# Editing a minibinder against a Bilophila MoaD/ThiS family protein

A phenylalanine at the end of a strand is the landmark of this site on a MoaD/ThiS family protein from Bilophila. The site also includes leucine and valine side chains, arginines and stretches of loop. The binder is a helical protein of 73 residues.

Target sequence, possibly one domain of the protein: MLIEIRRFATLPPHTPENDRLDVAEGTTAGEAMHILNIRSAETLILVNGVHAGPDRILNDGDRLAFVPAAEAANS

Starting design: SITVRKLKALLKELEGIDPNDPKKIEGVIKKLSKVLAKAWGVTEQEAFDFTMDVAPTKYQPASLLKALIQRFQ

Predicted starting complex, target first:
């Protein structure tokens, strides 16, 4: 199944990156995060714009976004 | 923290806005983007563009705000 991926670009300009991930049916958001090598401790998961946990089962065509949830070192 | 206080104030502001008034909701997202720009080390425009892309302008920025408040506490 194809999952739409949205994550923050790590280089300037920091624009959203769009990608697609082909995963098996029954794949969870946390499993997709591991496939993408994204750190879960400092990242929020959104599924179709709604905050979800790593156990959230994904459906074909879901929009999976990873949002930074850590403050910069100077906060 | 100061960041948590700002996020809580924005959530309260958002909860008082008519969900059928997308201009007022966008105004809260602009304020949120200023807070997030500092936290992420990016420009306000970059934070706004990402936020609008991942939490579509319908009625979902409250879910993002609640999650951020929980993470920053």

Every structure and binding outcome here is computed rather than measured. Each mutant is made from, and compared with, the best design so far, called the working design. Edits always refer to binder residues.

## 1. K38R+Q60H

Problem: Binder K38, in helix 2, has no steady contact with the target, while loop residue Q60 rests against target V50. Is K38R+Q60H a neutral change as far as predicted binding goes?

Solution: Yes, neutral, and the working design stays. Neither new residue makes a lasting contact, and binder T3 loses its hydrogen bond to target E71. These peripheral contacts seem to contribute little.

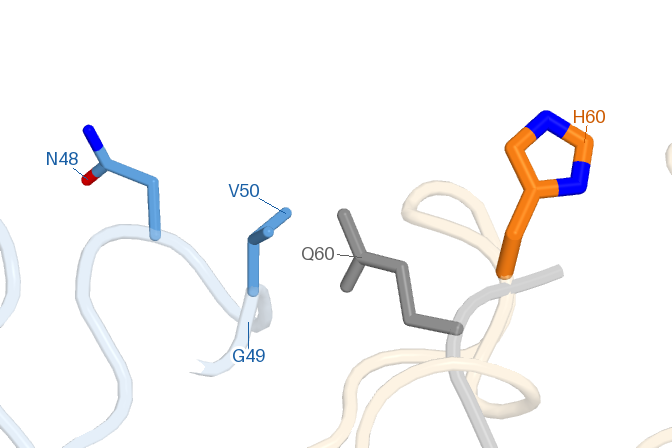
Q60H is shown near target N48, G49 and V50, with the old side chain gray, the new one orange and target residues blue. Dashes in these pictures mark polar contacts in a single prediction; only those that persist from model to model count as bonds in the text.

## 2. E46K

Problem: Binder E46, in helix 3, lies against target H14 and hydrogen-bonds to its backbone. What is the verdict on E46K: a predicted help, a hindrance, or neither?

Solution: Neither, really, so it is not kept. The lysine only grazes target F8, and binder D53 loses touch with target P16. Since reversing the charge makes so little difference, the link to target H14 is probably dispensable.

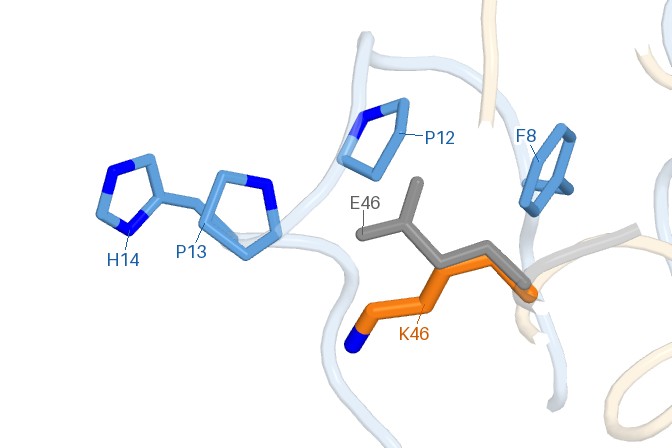
E46K is shown with target F8, P12, P13 and H14.

## 3. W40D+F50S

Problem: Binder W40, in helix 2, covers target F8, V67 and P68 and hydrogen-bonds to the P68 backbone. Binder F50, in helix 3, meets target R7, F8, P16 and V67. How does predicted binding shift, if at all, with W40D+F50S?

Solution: It shifts downward, and the mutant is dropped. The complex cannot be modelled reliably, so the new contacts are unknown. Replacing two aromatic rings with small polar groups probably uncovers the nonpolar patch around target F8 and V67, though the blame cannot be divided.

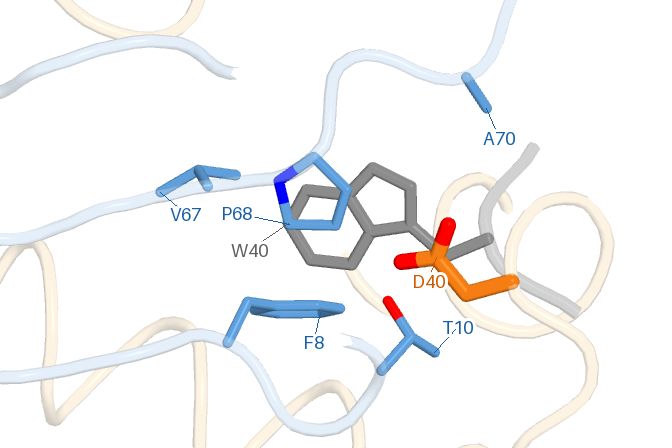
W40D is shown with target F8, T10, V67, P68 and A70.

## 4. P56E+S63T

Problem: Binder P56, in a loop, just brushes target R63. Binder S63, in helix 4, hydrogen-bonds to the backbone of target H51. Is P56E+S63T neutral for predicted binding?

Solution: No, it is detrimental and is set aside, with its placement on the target uncertain. Losing proline may loosen the loop, or threonine's extra methyl may crowd the hydrogen bond. Any attraction between the glutamate and target R63 appears insufficient to compensate.

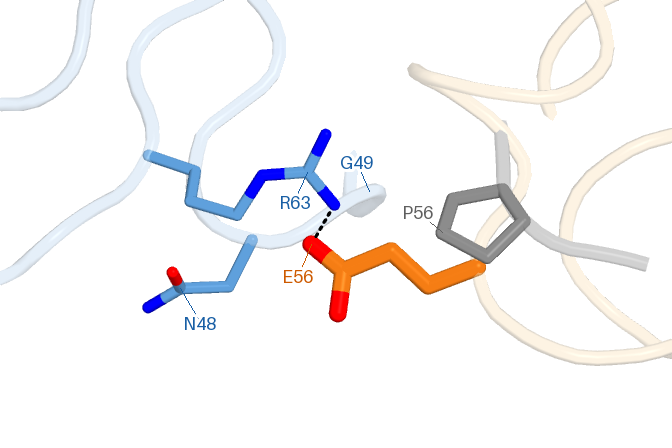
P56E is shown with target N48, G49 and R63.

## 5. D53Y+A67H

Problem: Binder D53, in helix 3, forms salt bridges with target R6 and R63, makes a backbone hydrogen bond with R63 and touches P16. Binder A67, in helix 4, nestles against target L44 and H51. Is D53Y+A67H expected to help, hinder, or do neither?

Solution: It is a large predicted hindrance and is discarded. No dependable binding arrangement emerges. Tyrosine removes the charge that pairs with the arginines, while histidine adds bulk where a methyl group fits, and either could be responsible.

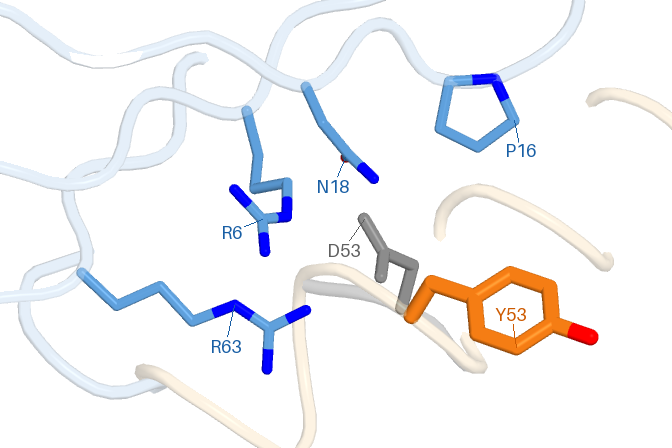
D53Y, laid onto the earlier design's pose, is shown with target R6, P16, N18 and R63.

## 6. F50M+L68I

Problem: Binder F50 reaches across target R7, F8, P16 and V67, and binder L68, in helix 4, leans on target L44. Which way, if any, does F50M+L68I move predicted binding?

Solution: Downward, leaving the working design unchanged and the mutant's own contacts unresolved. Both replacements are hydrophobic, which suggests that shape matters too. Methionine lacks a flat ring, and isoleucine branches closer to the backbone than leucine does.

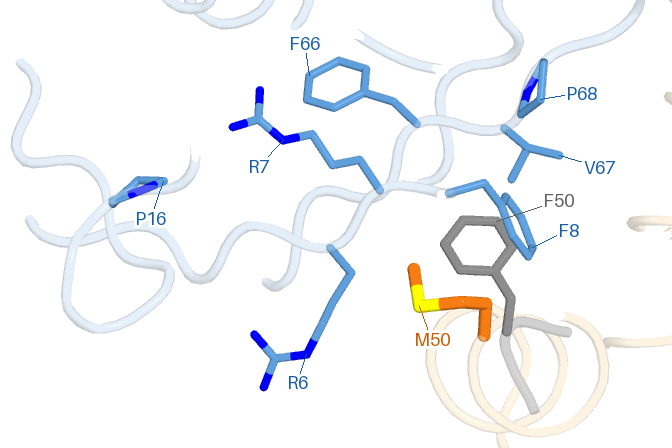
F50M is shown with target R6, R7, F8, P16, V67 and P68.

## 7. R71M

Problem: Binder R71, in helix 4, hydrogen-bonds to the backbone of target A41 and T43 and lies along target L44 and A69. Is R71M a neutral change in the predictions?

Solution: Yes, neutral, and it is not adopted. Methionine gives up the hydrogen bonds but touches target E42, L44 and A69, while binder D53 slips off target P16. Arginine's nonpolar stem may be the useful part, and methionine can imitate it.

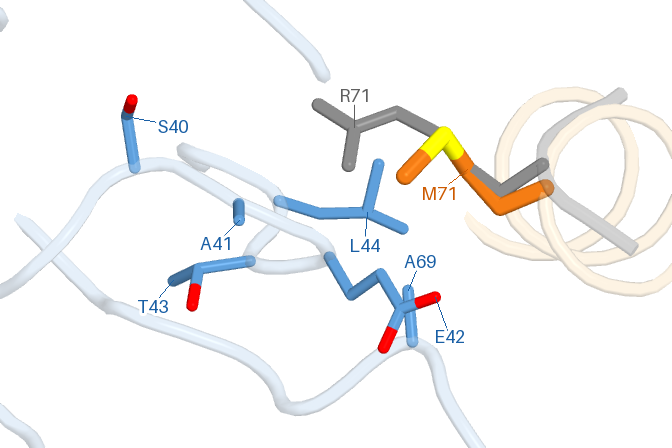
R71M is shown with target A41, E42, T43, L44 and A69.

## 8. R71Q

Problem: Binder R71 again starts with its hydrogen bonds to target A41 and T43 and its contacts with target L44 and A69. Is R71Q a predicted help, a hindrance, or neither?

Solution: Neither, so arginine stays. Glutamine still rests on target L44 and A69, without those hydrogen bonds. All three side chains tried here share that packing, suggesting that the positive charge is optional.

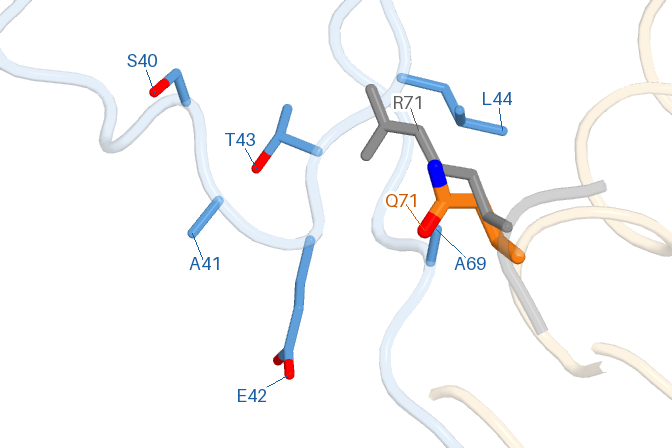
R71Q is shown with target A41, E42, T43, L44 and A69.

## 9. F50K+V54T

Problem: Binder F50 covers target R7, F8, P16 and V67, and loop residue V54 sits on target L46 and A65. How does computed binding respond to F50K+V54T?

Solution: It falls, and the mutant, which has no trustworthy modelled position, is rejected. Both edits bring polar groups onto a largely nonpolar surface, and lysine also puts positive charge near target R6 and R7. This pair alone cannot separate those possible costs.

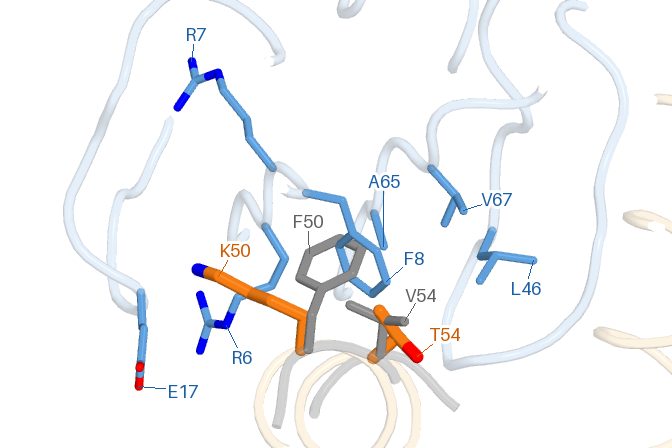
F50K and V54T are shown with target R6, R7, F8, L46, A65 and V67.

## 10. V54T

Problem: Binder V54 presses on target L46 and A65. Is V54T by itself neutral for predicted binding?

Solution: No, it is detrimental, so valine stays. The docking is again uncertain. Threonine has nearly valine's shape but swaps a methyl for a hydroxyl, which probably loses contact with water without finding a hydrogen-bond partner. This edit could account for the previous loss, leaving the effect of F50K unknown.

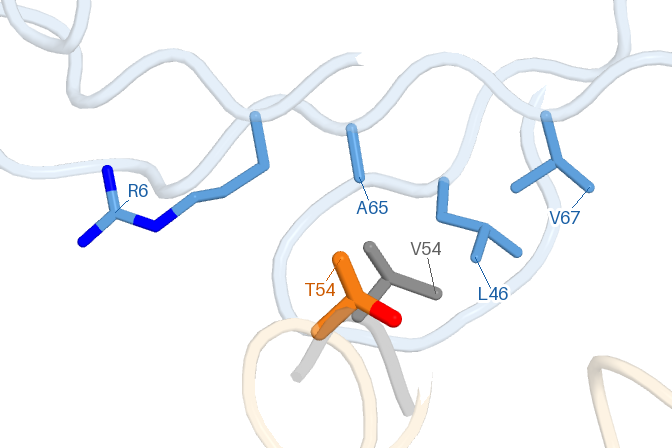
V54T is shown with target R6, L46, A65 and V67.

## 11. W40Y+F72Y

Problem: Binder W40 contacts target F8, V67 and P68, with a hydrogen bond to the P68 backbone. Binder F72, in helix 4, lies over target A69, A70 and E71. What is the predicted verdict on W40Y+F72Y: help, hindrance, or neither?

Solution: A help, and this mutant becomes the working design. Y40 preserves the tryptophan's contacts and hydrogen bond and adds target A9, A69 and A70. Y72 trades its packing for a hydrogen bond to the backbone of target A70. Binder L36 and A47 now reach target F8, and binder V42 reaches target A9.

Binder T3 and A39 lose their hydrogen bonds to target E71 and A72, and binder D53 leaves target P16. The smaller ring at position 40 may let the binder close around target F8, but neither edit is tested alone.

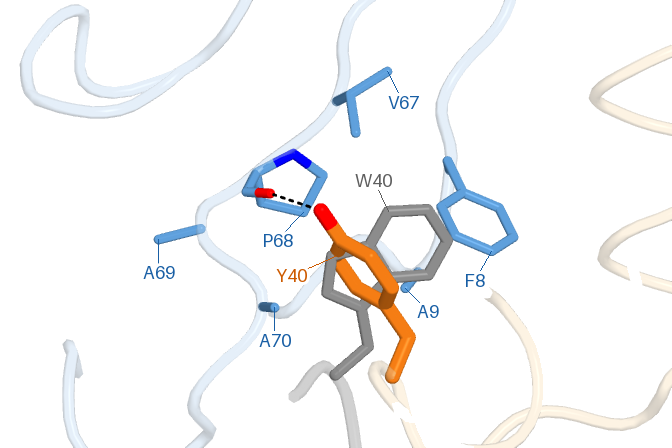
W40Y is shown with target F8, A9, V67, P68, A69 and A70.

## 12. L68R

Problem: Binder L68 sits against target L44. How does predicted binding shift, if at all, with L68R?

Solution: It shifts sharply downward, and leucine is retained. The mutant's contacts cannot be read with confidence. A long, charged side chain probably fits poorly where leucine meets leucine, and it may also disturb the packing of the binder's own helices.

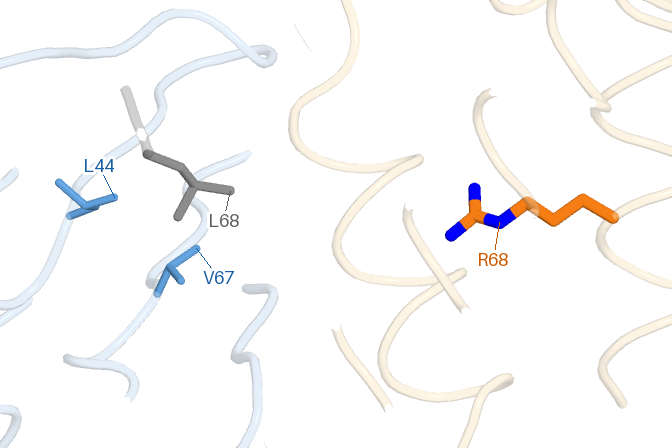
L68R, laid onto the earlier design's pose, is shown with target L44 and V67.

## 13. D53V+L68R

Problem: Binder D53 now has a salt bridge with target R6 and a backbone hydrogen bond with target R63, while binder L68 touches target L44. Is D53V+L68R neutral in the predictions?

Solution: No, it is strongly detrimental and is discarded, with no reliable model of the complex. Valine cannot form the salt bridge, but L68R alone already causes a large predicted loss. The mutant therefore says little about position 53.

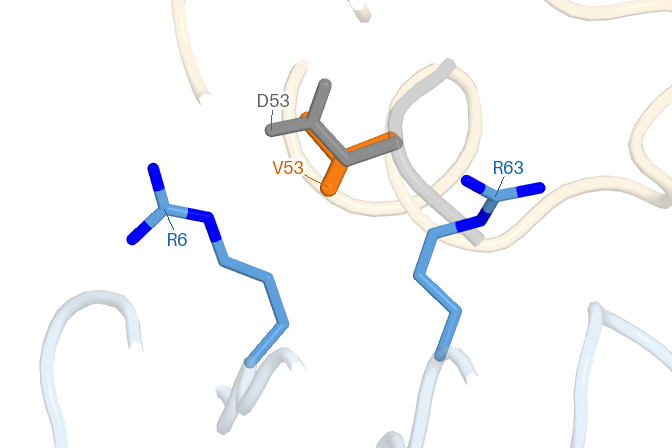
D53V is shown with target R6 and R63.

## 14. L64S+Y72H

Problem: In helix 4, binder L64 rests on target L46, and binder Y72 hydrogen-bonds to the backbone of target A70. Should L64S+Y72H be expected to help binding, hinder it, or neither?

Solution: It is a major predicted hindrance and is not kept. How it would sit on the target is unclear. Serine probably leaves a gap over target L46, and the shorter histidine may miss the backbone that tyrosine reaches.

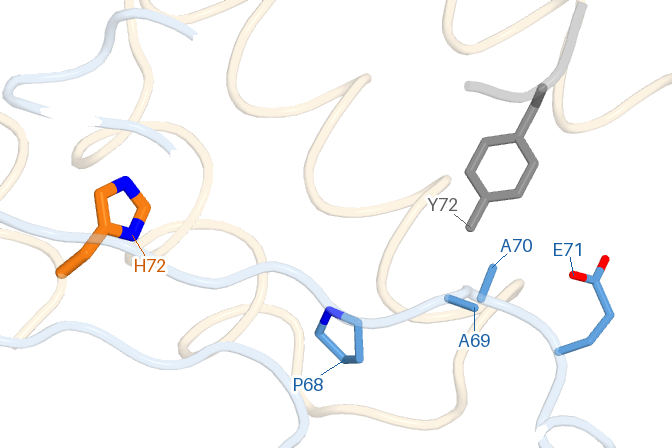
Y72H, laid onto the earlier design's pose, is shown with target P68, A69, A70 and E71.

## 15. L68V+Q70K

Problem: Binder L68 contacts target L44, whereas Q70, on the same helix, makes no regular contact with the target. What happens to predicted binding with L68V+Q70K?

Solution: It drops steeply, the pose is uncertain, and the working design stands. L68V is the likelier cause, although it is not isolated. Valine is shorter than leucine and less suited to a helix. Every mutant replacing this leucine fares worse, consistent with a need for its particular shape.

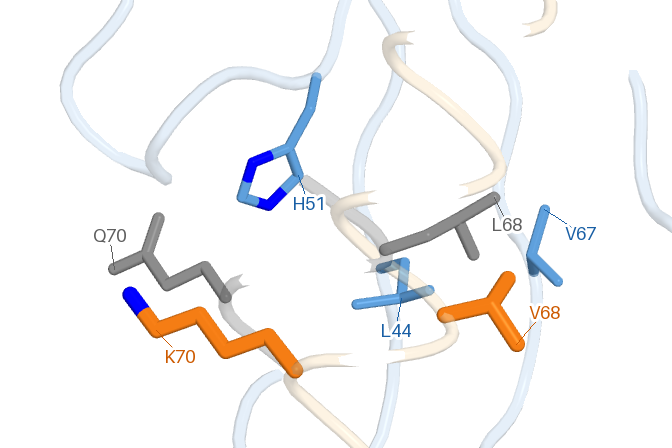
L68V and Q70K are shown with target L44, H51 and V67.

## 16. A39V+L64F

Problem: Binder A39, in helix 2, only skims target A70, and binder L64 lies against target L46. Is A39V+L64F neutral as far as predicted binding goes?

Solution: No, it is beneficial, and both edits join the working design. V39 settles against target A70, while F64 spans target L46 and V67. Each larger nonpolar side chain plausibly fills spare room, so the credit belongs to the pair.

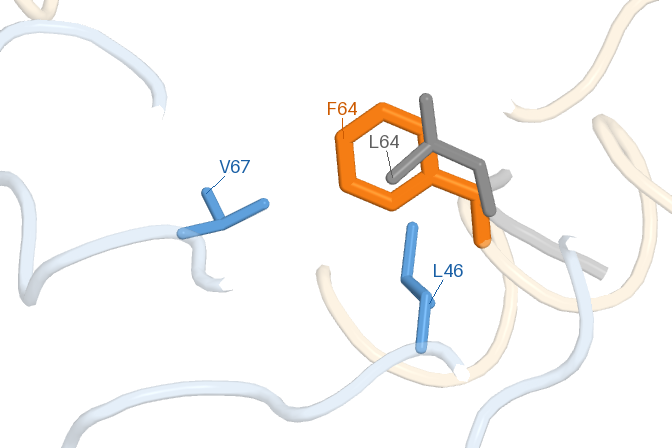
L64F is shown with target L46 and V67.

## 17. E46V+F64M

Problem: Binder E46 now lightly brushes target F8 and A9, and binder F64 covers target L46 and V67. Is E46V+F64M a help, a hindrance, or neither for modelled binding?

Solution: A large hindrance, so it is dropped. V46 only grazes target F8, and M64 keeps target V67 but loses target L46. Uncovering that leucine is a plausible cause, since position 46 tolerates lysine in an earlier mutant. Valine could still contribute by destabilizing helix 3.

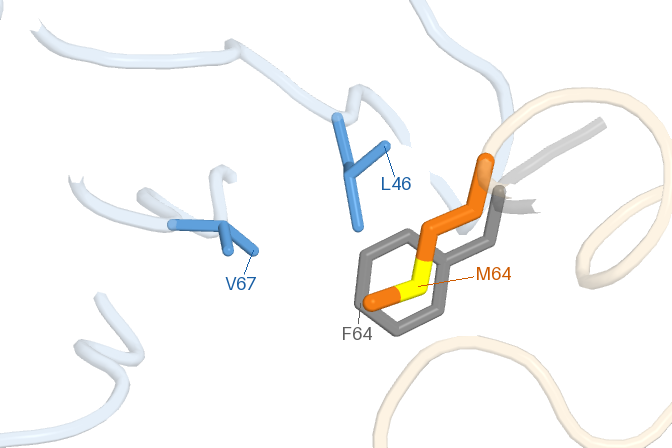
F64M is shown with target L46 and V67.

## 18. T51Q

Problem: Binder T51, in helix 3, has no consistent contact with the target. How does predicted binding shift, if at all, with T51Q?

Solution: It shifts upward, and the edit is carried forward. Q51 makes no steady contact either, so direct interactions do not explain the gain. Nearby, binder F50 gains target L46, binder D53 packs against target R6, and binder V54 exchanges target R6 for G49. Binder Q60 loses its hydrogen bond to target N48 and its contact with target G49. Glutamine favors helices more than threonine does and may help seat these neighbors.

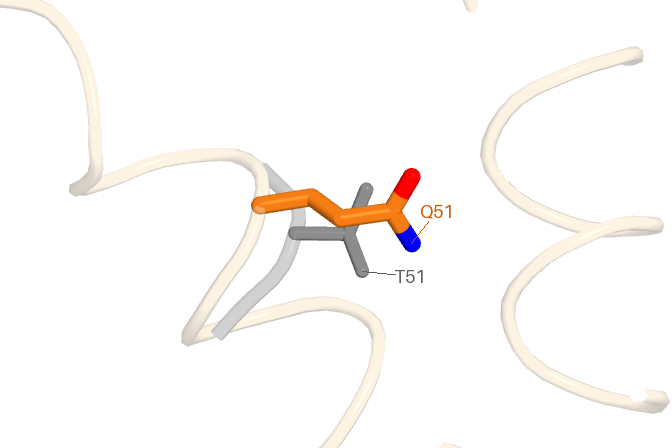
T51Q is shown with no target residue close enough to be drawn.

## What the target wants

The best design overall carries A39V+W40Y+T51Q+L64F+F72Y. Its predicted binding is far better than that of the start, and its interface is modelled with confidence.

Final design: SITVRKLKALLKELEGIDPNDPKKIEGVIKKLSKVLAKVYGVTEQEAFDFQMDVAPTKYQPASFLKALIQRYQ

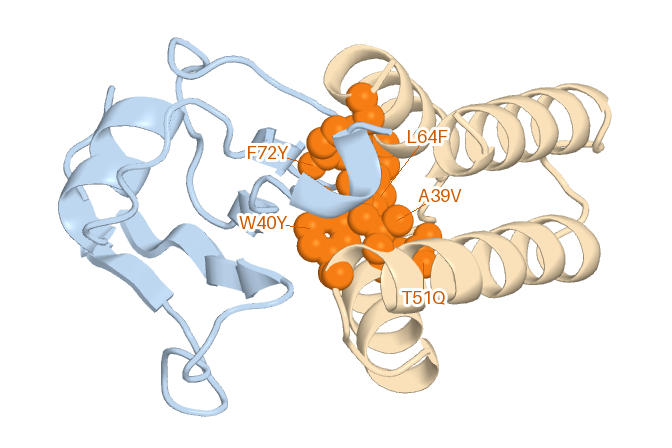
The whole final complex is shown with the target pale blue, the binder pale orange and the side chains that differ from the start as orange spheres.

The predictions favor close nonpolar cover over target F8, L44, L46 and V67. Binder Y40 and F50 surround target F8 with help from binder L36, V42 and A47, and binder F64 spans target L46 and V67. Support for these three aromatic residues comes from paired edits. Single edits give clearer support for nonpolar valine at binder position 54, leucine over arginine at 68, and glutamine at 51.

Around this center, the favored design pairs binder D53 with target R6 and R63, keeps binder A67 small beside target H51, and rests binder V39 on target A73. Binder Y40, S63 and Y72 hydrogen-bond to the target backbone at P68, H51 and A70. Binder positions 38, 46, 60 and 71 tolerate some substitutions, at least in the starting design.

The predictions argue against polar or charged groups on the hydrophobic patch and against shrinking the side chains that cover it. Even swaps between hydrophobic residues at binder positions 50, 64 and 68 call for care, because the modelled interface appears to depend on shape as well as chemistry.